# Designing a nanobody against an MmcQ/YjbR family protein

The target is an MmcQ/YjbR family DNA-binding protein from Alteromonadaceae: MNFEHFIQPFITSEELALSTMMGTSCLRFKGEFVSMYFAKEESLIVKLSPNRVNELIENGEGYEFNYTKKRFKEWVLIPLDFEESFGGYVDEAIDYAKLKVD

The starting nanobody, numbered sequentially along its chain: QVQLQESGGGLVQAGGSLRLSCAASGTFDLILFMGWYRQAPGKERELVAGIYLDDDIYYADSVKGRFTISRDNAKNTVYLQMNSLKPEDTAVYYCAVRVIYYRGRRVIENYWGQGTQVTVSS

The two are predicted to dock like this:
């Protein structure tokens, strides 16, 4: 999956920008992290509320980002199997980012 | 494999400031954590400050309010601004980077810089 190509239609204002996160391409809203693609896990990462992250995990639609002794409670990985839903999750993550910056 | 380039140490009088930097390069899939540990003679290495991939930040209680960690995502570089330095801050400071990469299976590994001496005279 080419994240930069996939994410381009979501960049509909100057507040949304293609950026980086430790050298990996990501989407940001006013500097707030929204989404990136974790190629080796074949999964989209989106930043959502902890409750929404837990809901997606419980429903079998995503899994936790927990590769250190510290779980990232606001991050969920959405497997490529759910690619048809990626756009919807990006929209949710943009909405969450708007709440975080207000 | 990860290489770390450290800079910024030295000798300073109490109350002074120093700025450390650490740049990571090499082969990895994600950098999960970047930060500094320090070790004074006869003491165990302790975590001073660090930044996780999700921008969560840790400070040891002994440095809160005096040290500020920041990063440049485009350069894979982390900075430690050390203000109001005290003689007890004297130590070797080690950049530490935790990465994930895949080699048949997922591997999580820590890399260490060679260390930078910080000496605070009274």

Every structure and binding outcome here comes from computation, and none has been measured.

## Trial 1: D54S

The binder's D54, in CDR2, forms a salt bridge with the target's K70 and lies against its F72 and W75. Serine here is predicted to destabilize the complex. It keeps the aromatic contacts but loses the salt bridge, and the binder's R71 ends up near the target's R28, a like charge. The poorer electrostatics probably contribute.

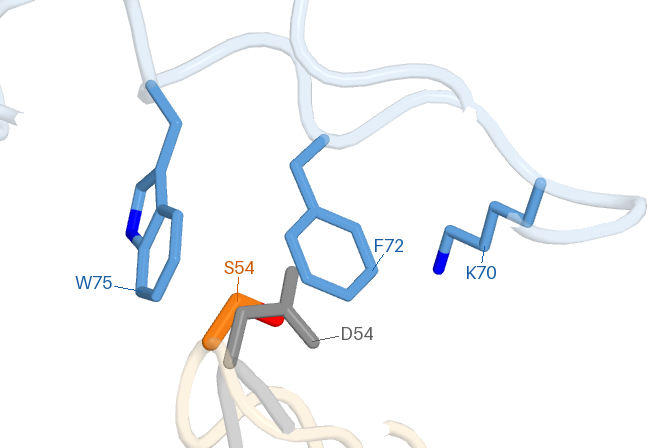
D54S beside the target's K70, F72 and W75, with the old side chain gray, the new one orange and target residues blue. These views use one predicted model apiece and draw its polar contacts as dashes; the discussion ignores those that don't recur across predictions.

## Trial 2: Y102L

In CDR3, Y102 rests on the target's F38, K40 and E41 and hydrogen-bonds to E41. Leucine is predicted to destabilize the complex severely. No reliable binding mode emerges, so I can only infer that the ring, the hydroxyl or both are missed.

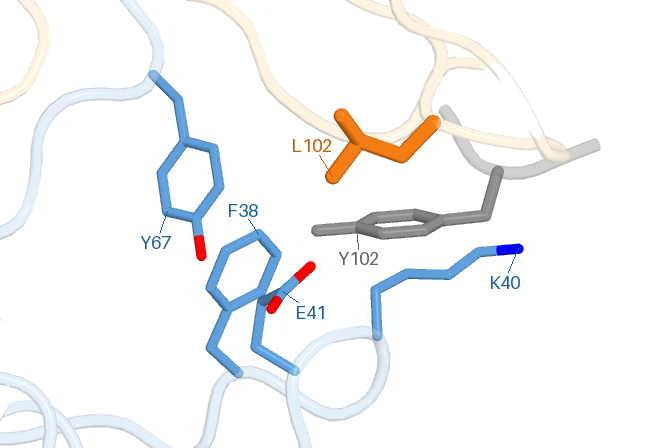
Y102L with the target's F38, K40, E41 and Y67.

## Trial 3: L32W

L32, in CDR1, sits against the target's F65, Y67 and T68. With tryptophan, the prediction is a much less stable complex. The binder cannot be placed with confidence; the indole may be too large for the space leucine fills.

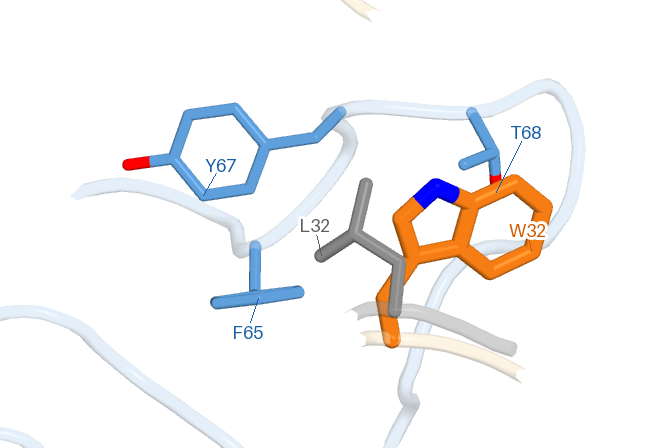
L32W with the target's F65, Y67 and T68.

## Trial 4: L30A

Nearby, the binder's L30 contacts a hydrophobic patch made of the target's M36, F38 and F65. Trimming it to alanine is predicted to destabilize the complex greatly. The pose becomes uncertain, plausibly because a methyl group leaves that patch uncovered.

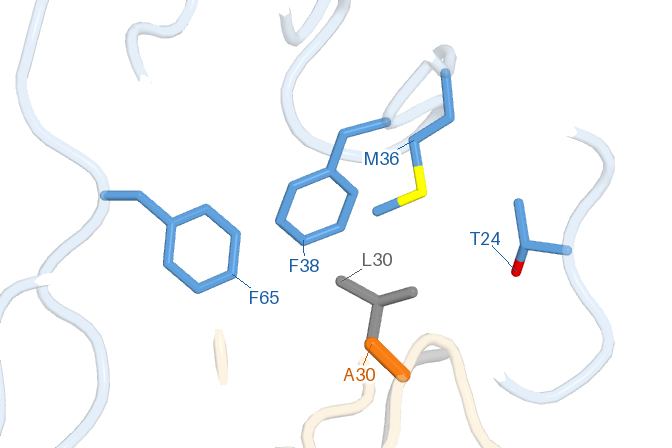
L30A, overlaid on the earlier design's pose, with the target's T24, M36, F38 and F65.

## Trial 5: R98D

R98, in CDR3, only grazes the target's T68. Reversing its charge is predicted to destabilize the complex. The aspartate brushes the target's K69, while the binder's L30, L32 and Y52 lose contact with the target's M36, T68 and F72, respectively. The cost may come from this looser packing elsewhere.

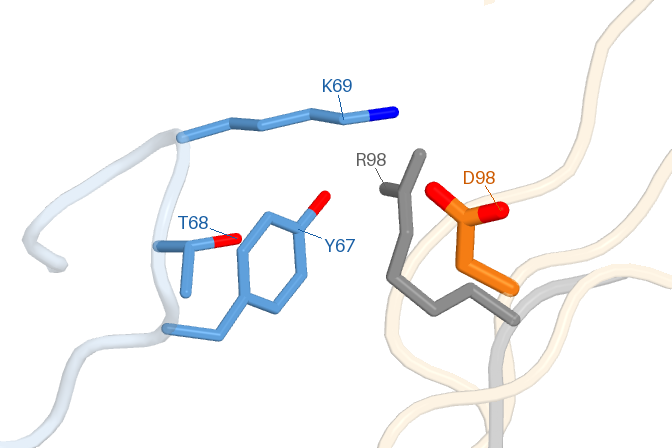
R98D with the target's Y67, T68 and K69.

## Trial 6: Y102R

This change puts arginine in place of the binder's tyrosine that lies on the target's F38, K40 and E41. A large loss of stability is predicted, and the model settles on no dependable pose. Arginine could in principle pair with E41, but it also brings positive charge toward K40 and gives up the aromatic ring.

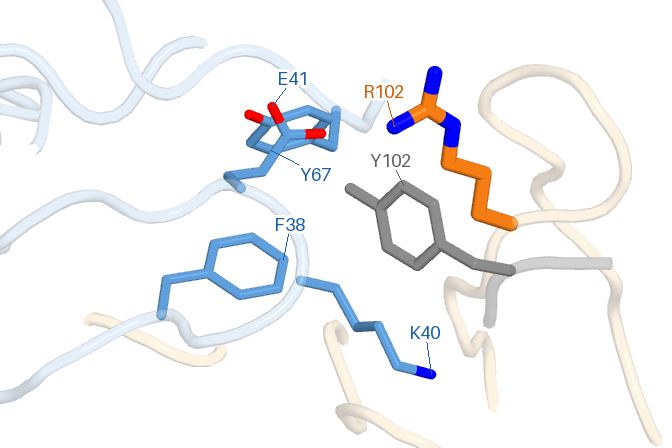
Y102R, superimposed on the earlier design's pose, with the target's F38, K40, E41 and Y67.

## Trial 7: D54M

Methionine replaces the binder's aspartate that pairs with the target's K70 beside F72 and W75. The change is predicted to destabilize the complex sharply, and the binder's placement is unreliable. Like serine, methionine removes the charge, and its extra length may be a further burden.

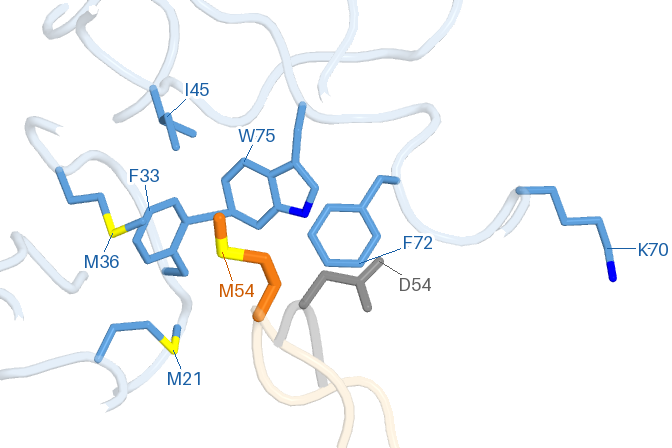
D54M with the target's M21, F33, M36, I45, K70, F72 and W75.

## Trial 8: L53H

The binder's L53, in CDR2, nestles among the target's M21, M22, F72 and W75. Histidine is predicted to leave the complex far less stable. There is no trustworthy pose to inspect, but a flat, polar ring seems a poor substitute for leucine in this greasy pocket.

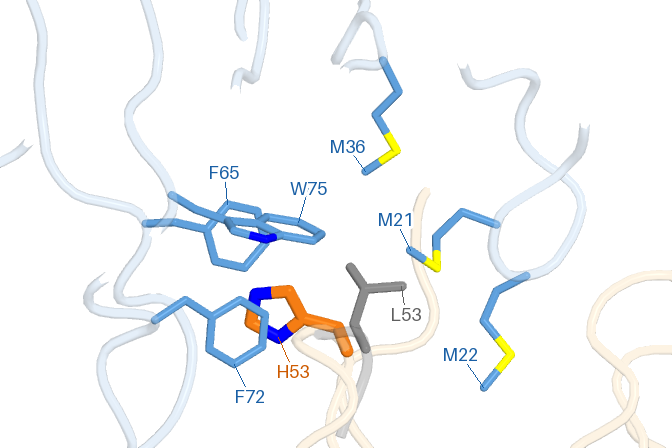
L53H, laid onto the earlier design's pose, with the target's M21, M22, M36, F65, F72 and W75.

## Trial 9: Y58D

Y58, in CDR2, has no persistent contact with the target. Aspartate here is predicted to stabilize the complex, and Y58D is carried forward. The new residue makes no persistent contact either, so the contacts do not explain the gain. Longer-range attraction to the target's lysines is one possibility.

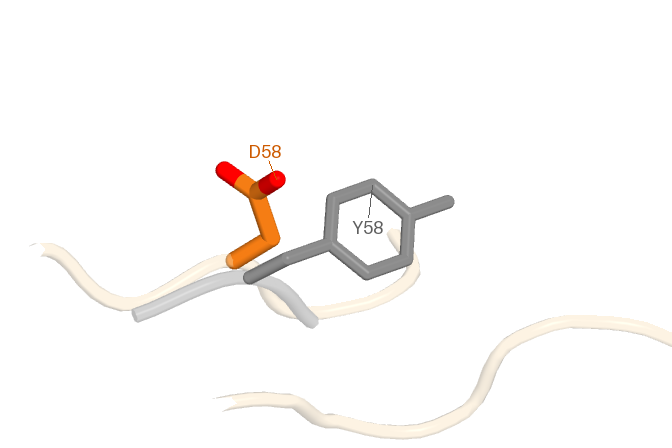
Y58D, with no target residue close enough to draw.

## Trial 10: R98D

In the best design so far, which carries Y58D, the binder's R98 lightly touches the target's Y67 and T68. On this background, aspartate is predicted to stabilize the complex, and it is kept. D98 has no steady partner. Removing positive charge near the target's K69 could help, but that would also apply in trial 5, and the contacts leave the reversal unexplained. The predicted effect of a change can depend on its background.

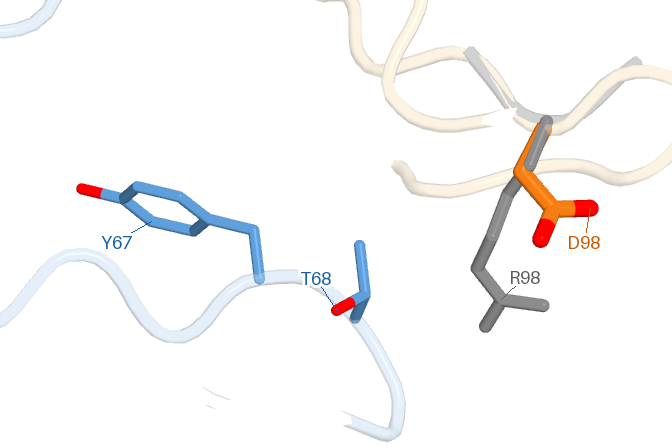
R98D with the target's Y67 and T68.

## Trial 11: D29S

D29, in CDR1, leans on the target's K40 and forms a salt bridge with it. Serine is predicted to leave stability about the same, so D29 stays. S29 only skims the target's T24, F38 and K40, and the binder's Y102 loses contact with F38. The salt bridge appears dispensable, perhaps because water competes well for these charges.

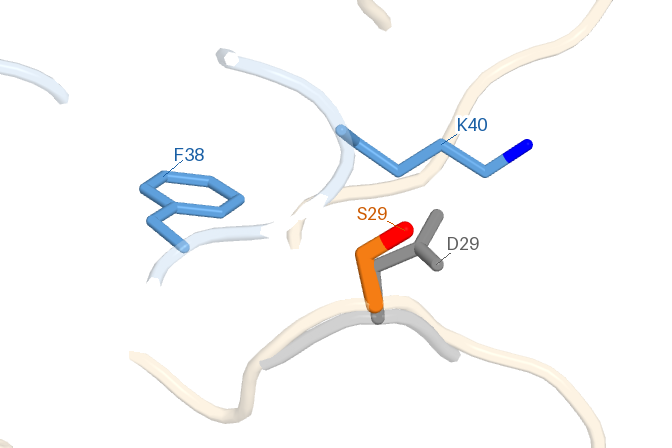
D29S with the target's F38 and K40.

## Trial 12: L53F

Phenylalanine takes the place of the binder's leucine among the target's M21, M22, F72 and W75. It is predicted to destabilize the complex strongly. The ring keeps those partners and reaches the target's M36, and the binder's D98 gains a salt bridge to the target's K69. However, the same packing by the binder's L30, L32 and Y52 is lost as in trial 5. The larger side chain probably fits at its neighbors' expense.

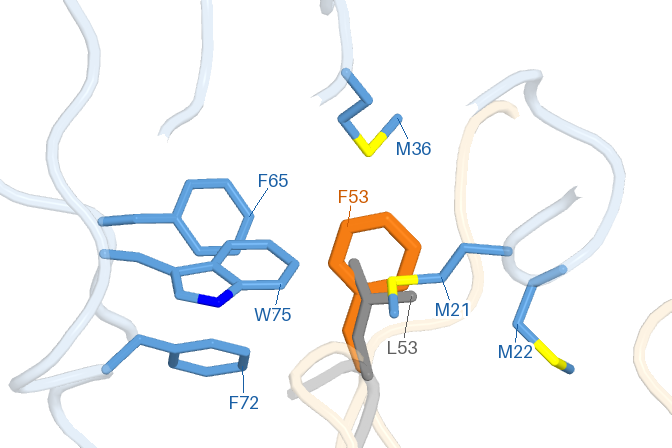
L53F with the target's M21, M22, M36, F65, F72 and W75.

## Trial 13: R106K

R106, in CDR3, forms a salt bridge with the target's E41 and lies along its Y67. Lysine is predicted to destabilize the complex substantially. It makes only glancing contact with the target's E41 and N66, and the binder's L30, L32 and Y52 again lose packing. Charge alone seems insufficient; arginine's longer reach and flat guanidinium may let it serve both partners.

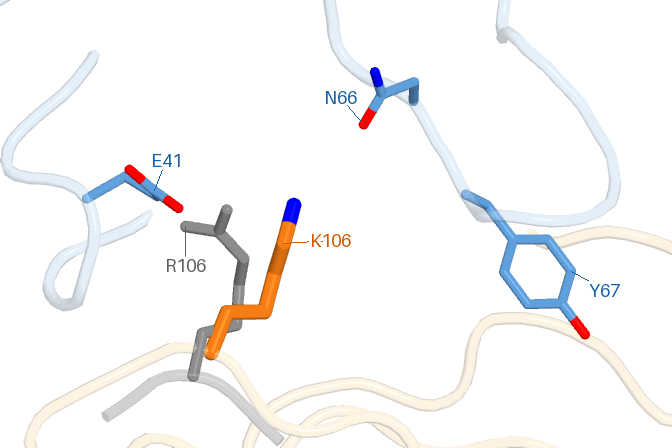
R106K with the target's E41, N66 and Y67.

## Trial 14: F33Y

The binder's F33, in CDR1, makes no lasting contact with the target. Adding a hydroxyl is predicted to stabilize the complex, and F33Y joins Y58D/R98D. The tyrosine also stays clear of the target. Elsewhere, the binder's framework residue N73 gains a backbone-to-backbone hydrogen bond with the target's M22, while the binder's D56 stops packing against the target's K70. The benefit may be indirect, through how the loop seats the binder.

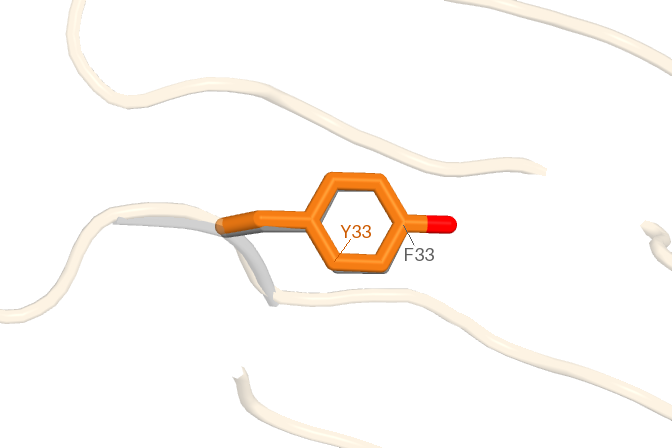
The binder's F33Y, with no target residue near enough to show.

## Trial 15: L53W

Here the binder's L53, surrounded by the target's M21, M22, F72 and W75, becomes tryptophan. The predicted result is a heavily destabilized complex. The indole additionally reaches the target's M36, F38, I45 and F65, and new salt bridges form, but the binder's L30 loses M36 and F65, and its L32 loses T68. Tryptophan appears to take over surface that L30 already covers well. All three rings tried here suggest that the pocket prefers leucine's shape.

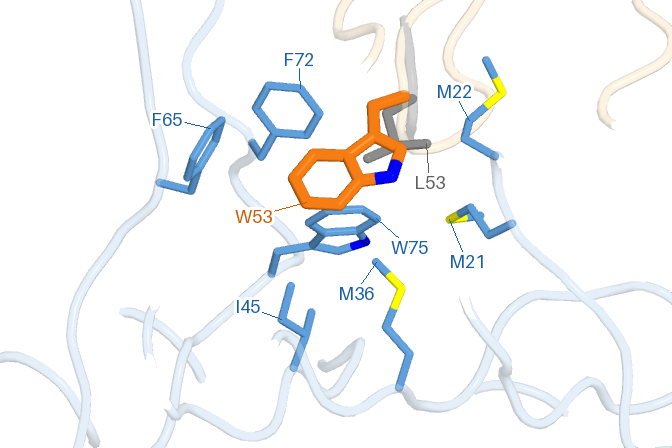
L53W with the target's M21, M22, M36, I45, F65, F72 and W75.

## Trial 16: Y102M

The binder's Y102, which packs against the target's F38, K40 and E41 and hydrogen-bonds to E41, becomes methionine. This is predicted to destabilize the complex by a wide margin. Methionine touches the same residues but lacks the hydrogen bond, and the binder's N73 loses its new backbone bond to the target's M22. Together with leucine and arginine, this suggests a need for tyrosine's ring and hydroxyl, though no variant separates their roles.

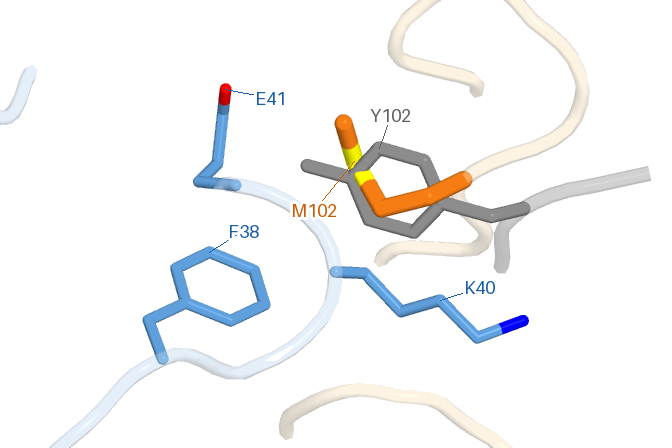
Y102M with the target's F38, K40 and E41.

## Trial 17: I100V

I100, in CDR3, contacts the target's F38 and Y67. Valine, just one carbon smaller, is predicted to destabilize the complex markedly. It scarcely reaches F38 and loses Y67, while the binder's N73 loses contact with the target's T20 and its backbone-to-backbone bond to M22. Isoleucine's length is probably needed to span the two rings.

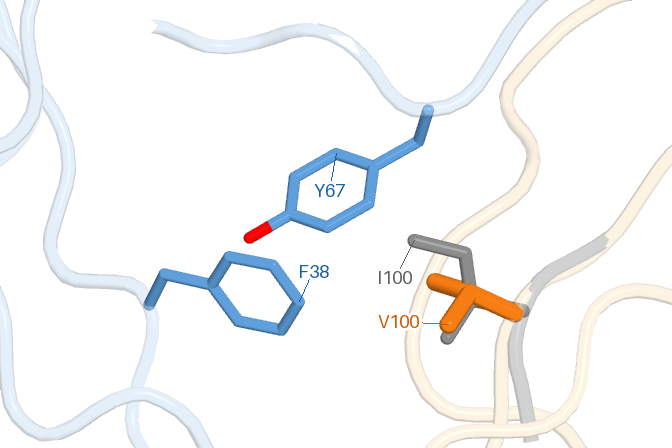
I100V with the target's F38 and Y67.

## Trial 18: R106K

With F33Y now in the best design so far, the binder's R106 still engages the target's E41 and Y67. Lysine is again predicted to destabilize the complex, though by less than in trial 13. This time it keeps Y67 but still forms no salt bridge to E41. That missing bridge is common to both trials and likely contributes to both losses.

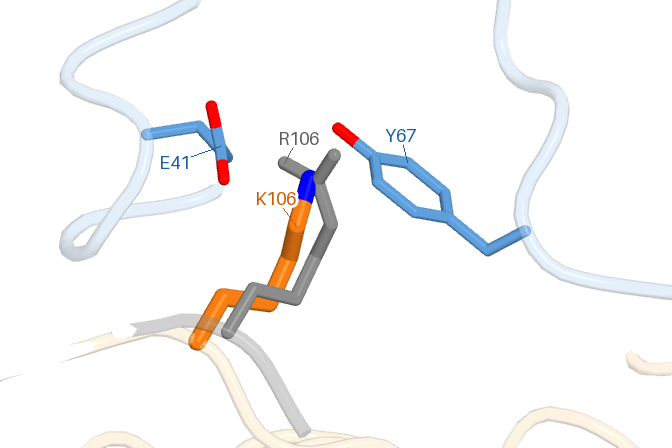
R106K with the target's E41 and Y67.

## Trial 19: D54L

In the best design so far, the binder's D54 rests on the target's F72 and W75 without its earlier salt bridge. Leucine is predicted to destabilize the complex drastically. It contacts the target's M21, F33, I45 and W75 as the binder shifts, and the binder's D29 and L30 lose packing. The K70 bridge therefore cannot be the whole story at this position. I suspect a short, charged side chain helps hold the pose, which a larger hydrophobic one disturbs.

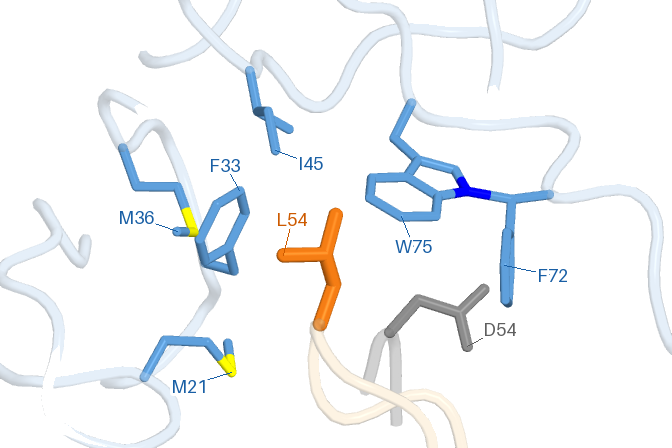
D54L with the target's M21, F33, M36, I45, F72 and W75.

## The final design

The best design overall carries F33Y/Y58D/R98D: QVQLQESGGGLVQAGGSLRLSCAASGTFDLILYMGWYRQAPGKERELVAGIYLDDDIDYADSVKGRFTISRDNAKNTVYLQMNSLKPEDTAVYYCAVDVIYYRGRRVIENYWGQGTQVTVSS

It is predicted to form a far more stable complex than the starting nanobody, with a confidently modelled interface. None of these residues had a steady target contact when introduced, although the final model shows the binder's D58 in a salt bridge with the target's K70.

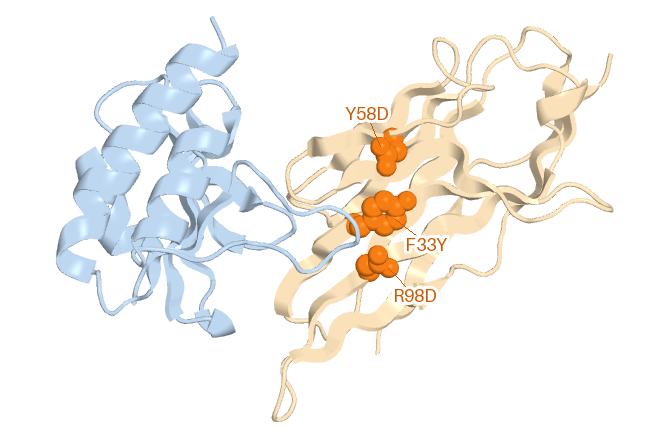
The whole final complex, with the target pale blue, the binder pale orange and the side chains that differ from the start as orange spheres.

## What this target wants from a binder

The predictions favor closely fitted aliphatic side chains on the target's methionine-rich and aromatic surface. The binder's L30 covers M36, F38 and F65, its L32 meets F65, Y67 and T68, its L53 fills the pocket of M21, M22, F72 and W75, and its I100 spans F38 and Y67. Avoid shrinking positions 30 and 100 or placing bulky rings at 32 and 53, even when a ring adds contacts.

Around the target's E41, the predictions favor the binder's Y102 for packing and hydrogen bonding, and R106 for a salt bridge that lysine does not reproduce. Binder position 54 does best as aspartate and worst with larger hydrophobic side chains, whereas 29 tolerates serine. The binder's framework N73 also grips the target's backbone at M22 and G23, though it is never varied.

The predicted gains all lie outside the tightly packed core, at binder positions 33, 58 and 98, where tyrosine and two aspartates are favored, the one at 98 only with Y58D present. The predictions thus favor preserving the core, exploring its surroundings and judging each change on its own background.